Replacements in a nanobody against a sigma-70 region 2 protein

The target was an RNA polymerase sigma-70 region 2 domain-containing protein from Bacteroidota.

Target sequence: MTISEYNSCVDSFSDGVYRFILKNLKDTEVAHDIVQESFLKLWIKRKEVDSSKGKSYLFTTAYHTMIDYIRKNSRSIFEVTP

Starting nanobody, numbered sequentially along the chain: EVQLVESGGGLVQTGGSLRLSCTASGSISSLHTVGWYRQVPGTQYELVAGITRRGFAVYEDSVKGRFTISRDNAKNTLYLQMNSLKPEDTGMYYCAGSKFGSFDWSWGQGTQVTVSS

Folding the sequences together gives this model.
């Protein structure tokens, strides 16, 4: 996808991706970071991602990024000694 | 409104180094993502490196291992350390940022980097 197509994709879907992540996580700052990380990941892969698949790529990437975050926090919780 | 000012560009020989600086007129911490873009005349802008507030950094494949992005929120400054420069790195470099949930990137005026062969 082109730079213009990337910017349109981010403009069109950022709020939807954010709300999707926020619905599963209660931390607004983490949700924003996951959204931003997902867009940076799309940018790096933009030459391989067709513009018609930008939405699905963003939501899939955000989902996987969120799951990785949750798994890290679960392990950290078990390792913390109160 | 955050305004961004780039500095540190110049003329350097192949294999040389430059450090770009980007100073914000407002709080750079209000931008969720900040980064460096470049444009070779007659081409599209491309992200060179980006960094989130939590410190997650990404790099374009062609600069990975040679460039390092960092941000200093206390000094309101974003840096790009560019090592092992190549003629292909020649271009206008822009500092840019993104506000929460928005794609209104705040672009600077740019700083020219020229790498002679």
């Amino acid at each position: 996808m082109t730079i213009s197509e990337y910017n349109s994709c981010v403009d069109s879907f950022s709020d939807g991706v954010y709300r999707f992540i926020l619905k599963n996580l209660k931390d607004t700052e983490v949700a924003h970071d996951i959204v931003q990380e997902s867009f940076l990941k799309l940018w790096i892969k933009r030459k391989e991602v067709d513009s018609s698949k930008g939405k699905s790529y963003l939501f899939t990437t955000a989902y996987h990024t969120m799951i990785d975050y949750i798994r890290k926090n679960s392990r950290s919780i078990f390792e913390v000694t109160p | 409104e955050v305004q961004l000012v780039e500095s540190g560009g110049g003329l350097v020989q192949t294999g040389g180094s430059l450090r770009l600086s980007c100073t914000a007129s407002g709080s750079i911490s209000s931008l969720h993502t900040v980064g460096w873009y470049r444009q070779v005349p007659g081409t599209q802008y491309e992200l060179v490196a980006g960094i989130t507030r939590r410190g997650f950094a990404v790099y374009e494949d062609s600069v990975k291992g040679r460039f390092t992005i960092s941000r200093d929120n206390a000094k309101n400054t974003l840096y790009l350390q560019m090592n092992s420069l190549k003629p292909e790195d020649t271009g206008m470099y822009y500092c840019a940022g993104s506000k929460f949930g928005s794609f209104d990137w705040s672009w600077g005026q740019g700083t020219q980097v020229t790498v002679s062969s």

All structures and effects on binding were predicted by computation, and none was measured.

The first mutant carried V58A, S98L and F103R and was superior to the start by the score. Binder F103 had rested on target S14 and F39, whereas R103 hydrogen-bonded to the backbone of target D11. Binder A58 kept valine's contacts with target L40 and I44, and binder L98 only grazed the surface. The nanobody also shifted, so no single replacement could be credited. This mutant became the parent.

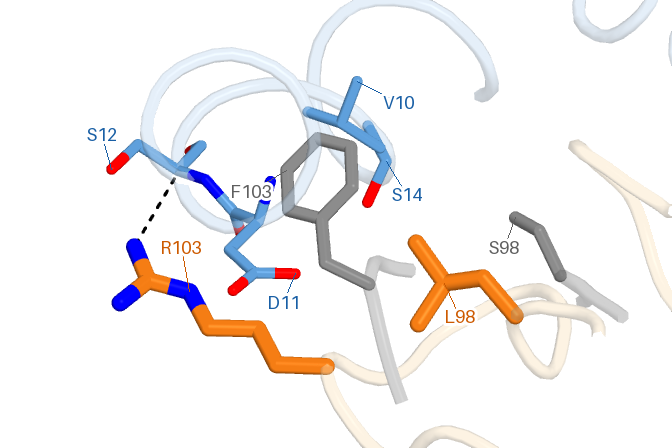
F103R and S98L near target V10, D11 and S14, with the old binder laid onto the new pose, old side chains gray, new ones orange and target residues blue. Dashes in these pictures mark polar contacts in a single prediction; only those that persist from model to model count as bonds in the text.

L31A with F100I came out about level with the parent, which was retained. Binder I100 met target Y18, H32 and V35 as phenylalanine had, suggesting that this patch did not require an aromatic ring. Binder position 31 lost its backbone hydrogen bond to target Q36 without an evident net cost.

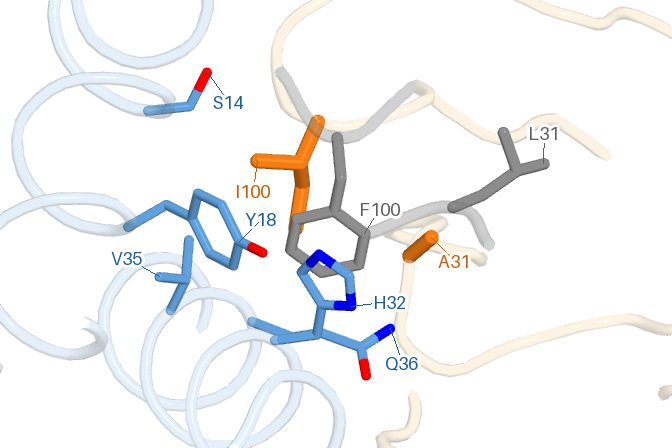
F100I and L31A beside target Y18, H32, V35 and Q36.

F100P and G101L together proved superior by the score and were carried forward. As the pose moved, binder L101 took over target Y18, H32 and V35 from binder F100, where glycine had made no steady contact. Binder P100 settled against target V10 and F39, and its backbone hydrogen-bonded to target Q36. The CDR3 loop probably gained by covering more nonpolar surface.

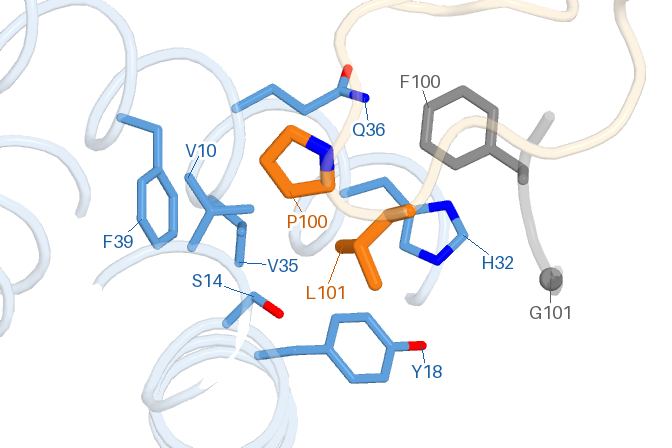
F100P and G101L with target V10, Y18, H32, V35, Q36 and F39.

The combination of L98S, P100F and L101F was far inferior to the parent. Binder position 98 lost its packing and backbone hydrogen bond with target Q36, and binder H32 lost its hydrogen bonds to target E29 and D33. Both phenylalanines found surface to lie on, but their packing apparently did not make up for what was given up.

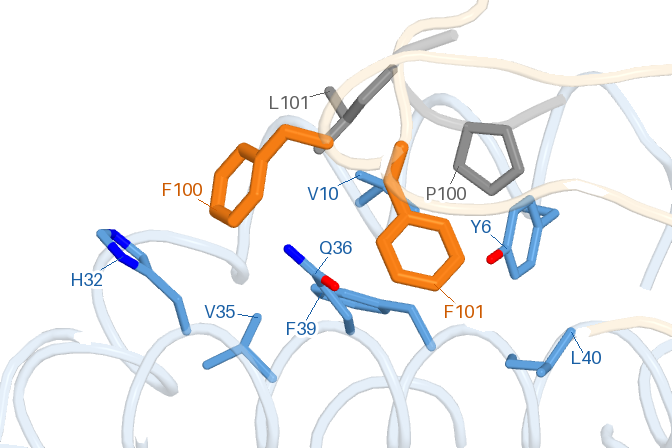
L101F and P100F among target Y6, H32, V35, Q36 and F39.

T33Y, F56H and L101W gave a mutant far inferior by the score. In the parent, binder T33 hydrogen-bonded to target Q36, and binder F56 lay across target E37, L40 and K41. The mutant could not be placed reliably on the target. Crowding by tyrosine and tryptophan was plausible, but there were no new contacts to confirm it.

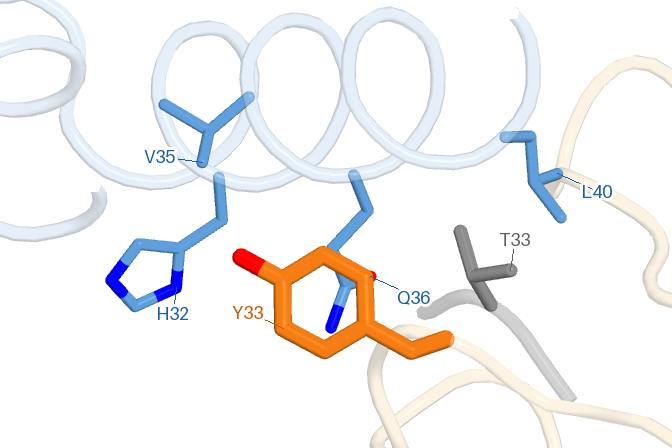
T33Y laid onto the parent's pose, near target H32, V35, Q36 and L40.

With H32S, L98D and D104G, the design was inferior to its parent. Binder S32 kept a hydrogen bond to target D33 but did not reach target E29. Binder D98 only brushed target Q36, losing leucine's packing and backbone hydrogen bond, perhaps because a carboxylate is costly to bury. Binder position 104 made no steady contact in either form.

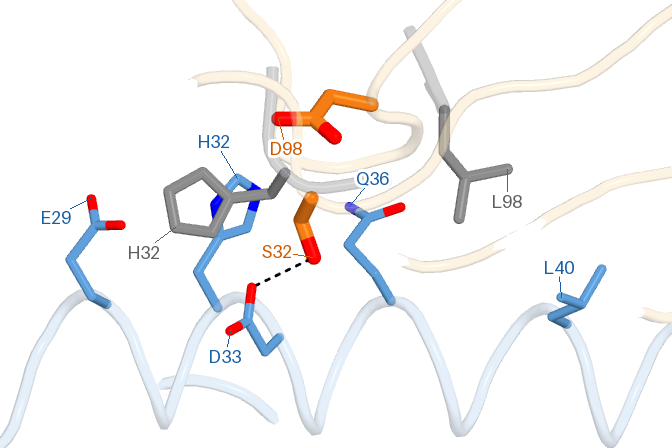
H32S and L98D with target E29, H32, D33 and Q36.

Next came T33S, A57I and K99P, a set that was superior by the score and formed the new parent. Binder K99 had lacked a steady partner, whereas P99 nestled against target Y6, V10 and F39. Proline's nonpolar ring suited that patch and may also have stiffened the loop, though its effect was not isolated. Binder S33 kept the backbone hydrogen bond to target Q36, and binder I57 made no lasting contact. In the framework, binder Q44 gained a hydrogen bond to target S4.

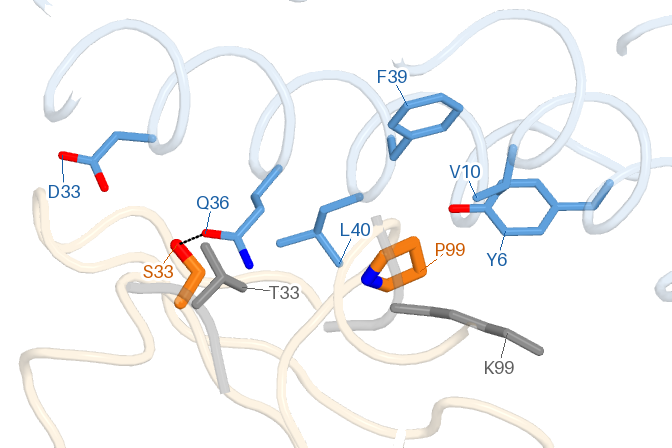
T33S and K99P beside target Y6, V10, Q36 and F39.

A mutant bearing H32T, G50I and P99V ranked as far inferior. Binder V99 left the patch that proline had covered, and binder T32 lacked histidine's hydrogen bonds to target E29 and D33. Binder I50 pressed on target L40, which glycine had scarcely reached. The pose moved, and the backbones of binder S33 and L98 both lost their hydrogen bonds to target Q36.

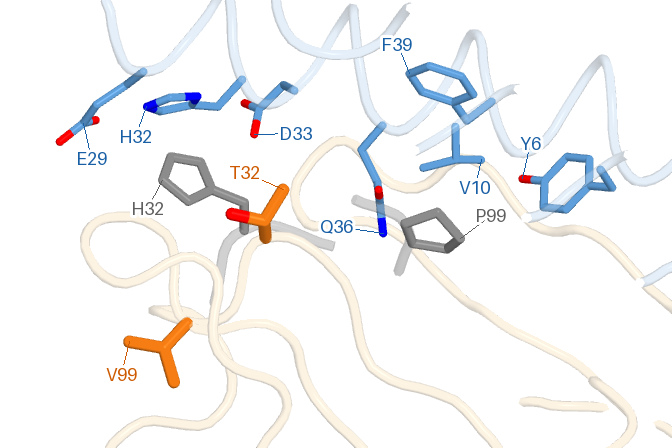
H32T and P99V with target Y6, V10, E29, D33 and F39.

By the score, G50L, A58Y and R103T were far inferior as a group. Binder T103 gave up arginine's salt bridge with target D11 and its packing on target V10. Binder L50 met target L40, while binder Y58 touched only target I44. Added bulk over these nonpolar residues may have caused the accompanying shift in pose.

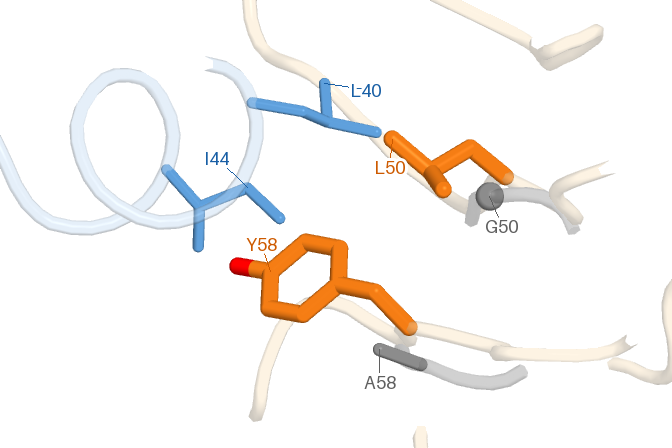
A58Y and G50L facing target L40 and I44.

Pairing H32S with P100F produced an inferior mutant. Binder F100 spread beyond proline's contacts with target S14 and V35 to reach target Y18, H32, Q36 and F39. However, binder S32 had no steady partner, and binder S33 and L98 lost their backbone bonds to target Q36. Broader packing seemed a poor exchange for those hydrogen bonds.

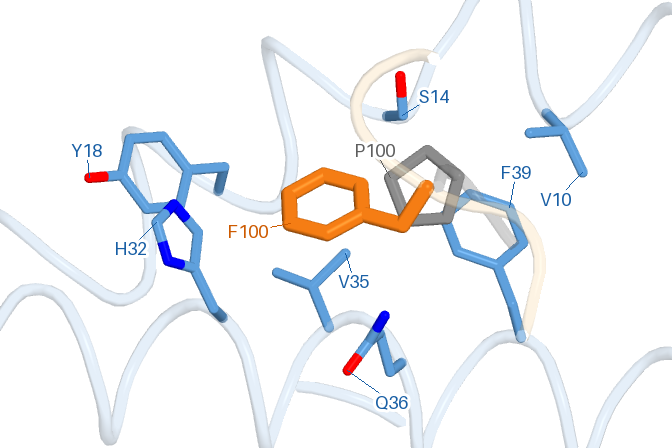
P100F among target S14, Y18, H32, V35, Q36 and F39.

The P99S, L101I and R103S mutant was inferior by the score. None of the new residues held a steady contact. Binder L101 had been only marginally engaged in this parent, so the likelier costs were proline's nonpolar packing and arginine's salt bridge to target D11, neither of which a small, neutral serine reproduced.

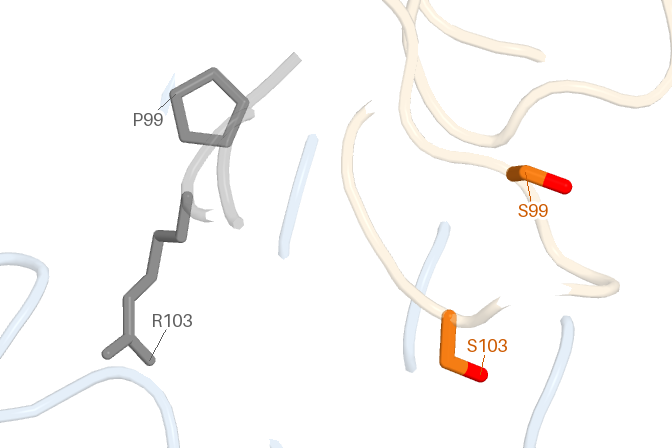
P99S and R103S, with the old binder laid onto the new pose and no target residue near enough to draw.

Combining G50I, P100D and R103Q left the design far inferior to the parent. No dependable pose emerged, so new contacts could not explain the result. In the parent's geometry, the replacements would have added bulk beside target L40, put a charge against target V35 and removed the positive partner of target D11.

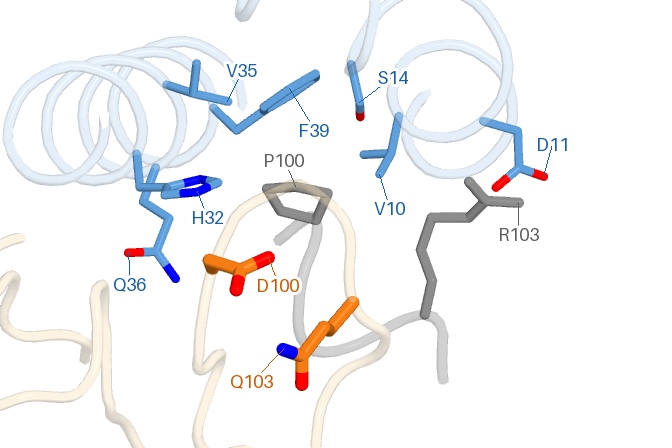
P100D and R103Q laid onto the parent's pose, near target V10, D11, S14 and V35.

L98G, P99K and L101I yielded a far inferior score. Binder K99 formed a salt bridge with target E29 but abandoned target Y6, V10 and F39. Binder G98 lost leucine's packing on target L40 and the backbone bond to target Q36. Neither the new charge pair nor the contact of binder I101 with target Y18 and H32 appeared to compensate.

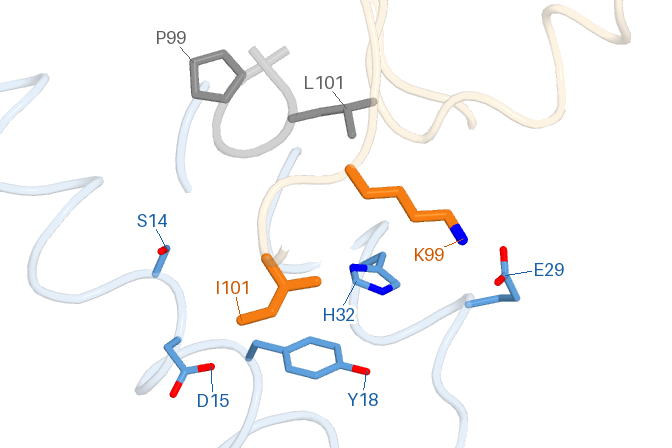
P99K and L101I with target Y18, E29 and H32.

The mutant with S33Q and G50L was far inferior to the parent. Binder Q33 still hydrogen-bonded to target Q36, but no longer through its backbone, and binder L50 leaned on target L40. The nanobody shifted, and the salt bridge from binder E60 to target R46 was lost. Every mutant that enlarged binder G50 had fared very poorly, suggesting a lack of room there, although that position was never changed alone.

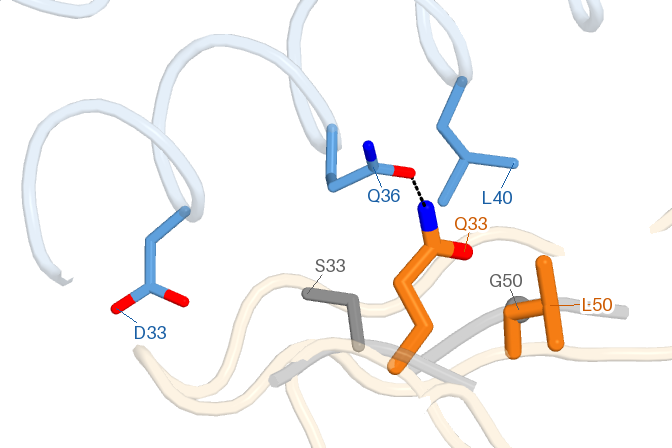
S33Q and G50L beside target D33, Q36 and L40.

F56N plus P100K turned out far inferior by the score. Binder N56 hydrogen-bonded to target E37 but lost the ring's packing across target E37, L40 and K41, a surface with considerable nonpolar character beneath its charged tips. Binder K100 found no steady partner where proline had met target S14 and V35. Lost packing at either site could have been responsible.

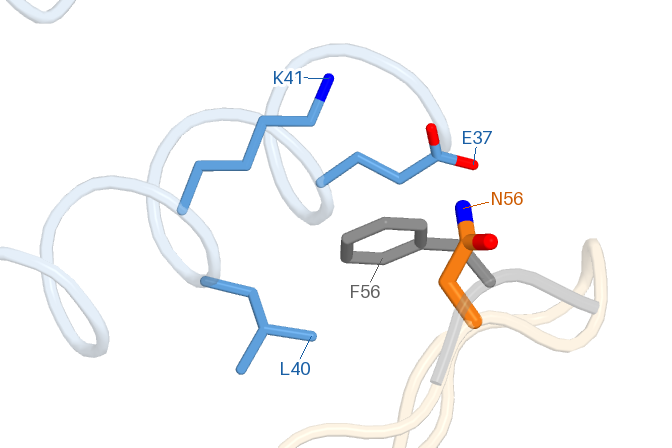
F56N facing target E37, L40 and K41.

L31T and S33N made a mutant superior to the parent, and both were kept. Binder N33 hydrogen-bonded to both target D33 and Q36, whereas serine had bonded only to the latter. Its short amide, able to donate and accept hydrogen bonds, plausibly suited this polar pair. Binder T31 made no steady contact. Binder R53 gained packing on target E29, while binder H32 lost that packing and its bond to target D33, so those histidine contacts appeared replaceable.

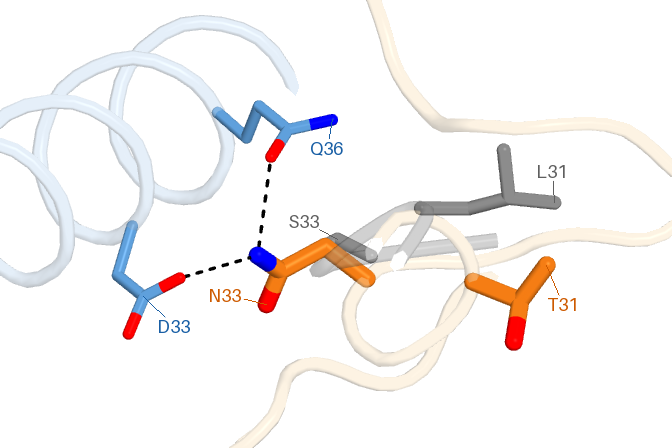
S33N and L31T near target D33 and Q36.

F56H together with R103W was far inferior by the score. Binder H56 packed against and hydrogen-bonded to target E37 but let go of target L40 and K41. Binder W103 had no stable contact in place of arginine's salt bridge to target D11. Binder E46 and E60 also lost contacts with target W43. Ring-shaped side chains apparently did not substitute for the nonpolar face and positive charge that were removed.

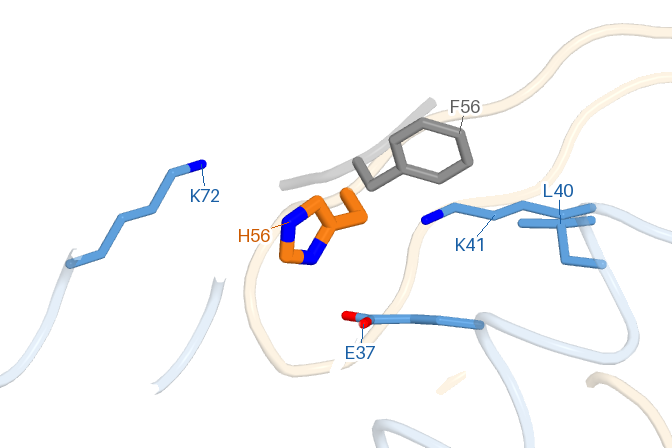
F56H with target E37, L40, K41 and K72.

The best design overall was the mutant that introduced L31T and S33N. It differed from the start by L31T, T33N, A57I, V58A, S98L, K99P, F100P, G101L and F103R, was far superior to it by the score, and had a confidently predicted interface.

Final sequence: EVQLVESGGGLVQTGGSLRLSCTASGSISSTHNVGWYRQVPGTQYELVAGITRRGFIAYEDSVKGRFTISRDNAKNTLYLQMNSLKPEDTGMYYCAGLPPLSRDWSWGQGTQVTVSS

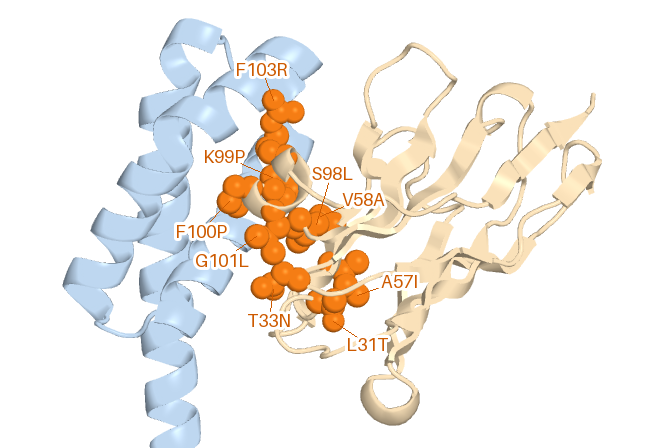
The whole final complex, with the target pale blue, the binder pale orange and side chains that differ from the start as orange spheres.

Against this target, the predictions favored a compact, nonpolar stretch of CDR3 with a positive charge nearby. Binder L98 covered target L40 and bonded through its backbone to target Q36. Binder P99 sat on target Y6 and V10, binder P100 on target S14, V35 and F39, and binder R103 paired with target D11. In CDR1, they favored a short polar side chain at binder position 33, with asparagine linking target D33 and Q36. In CDR2, they favored the nonpolar ring of binder F56 across target E37, L40 and K41, and small residues at binder positions 50 and 58 near target L40.

Positions that were never varied completed the modelled interface. Binder R53 formed salt bridges with target E29 and D33, binder R54 with target E37, and binder E60 with target R46 and K47. Binder E46 and L47 lay against target W43, and binder Q44 met target I3 and S4.

Because replacements always came in groups, the preferences at single positions remained inferences. With that limit, the predictions disfavored bulk at binder position 50, long or large side chains at 33, polar replacements at 56, and loss of L98, either CDR3 proline or R103. They also disfavored extra packing that came at the expense of the backbone hydrogen bond from binder L98 to target Q36.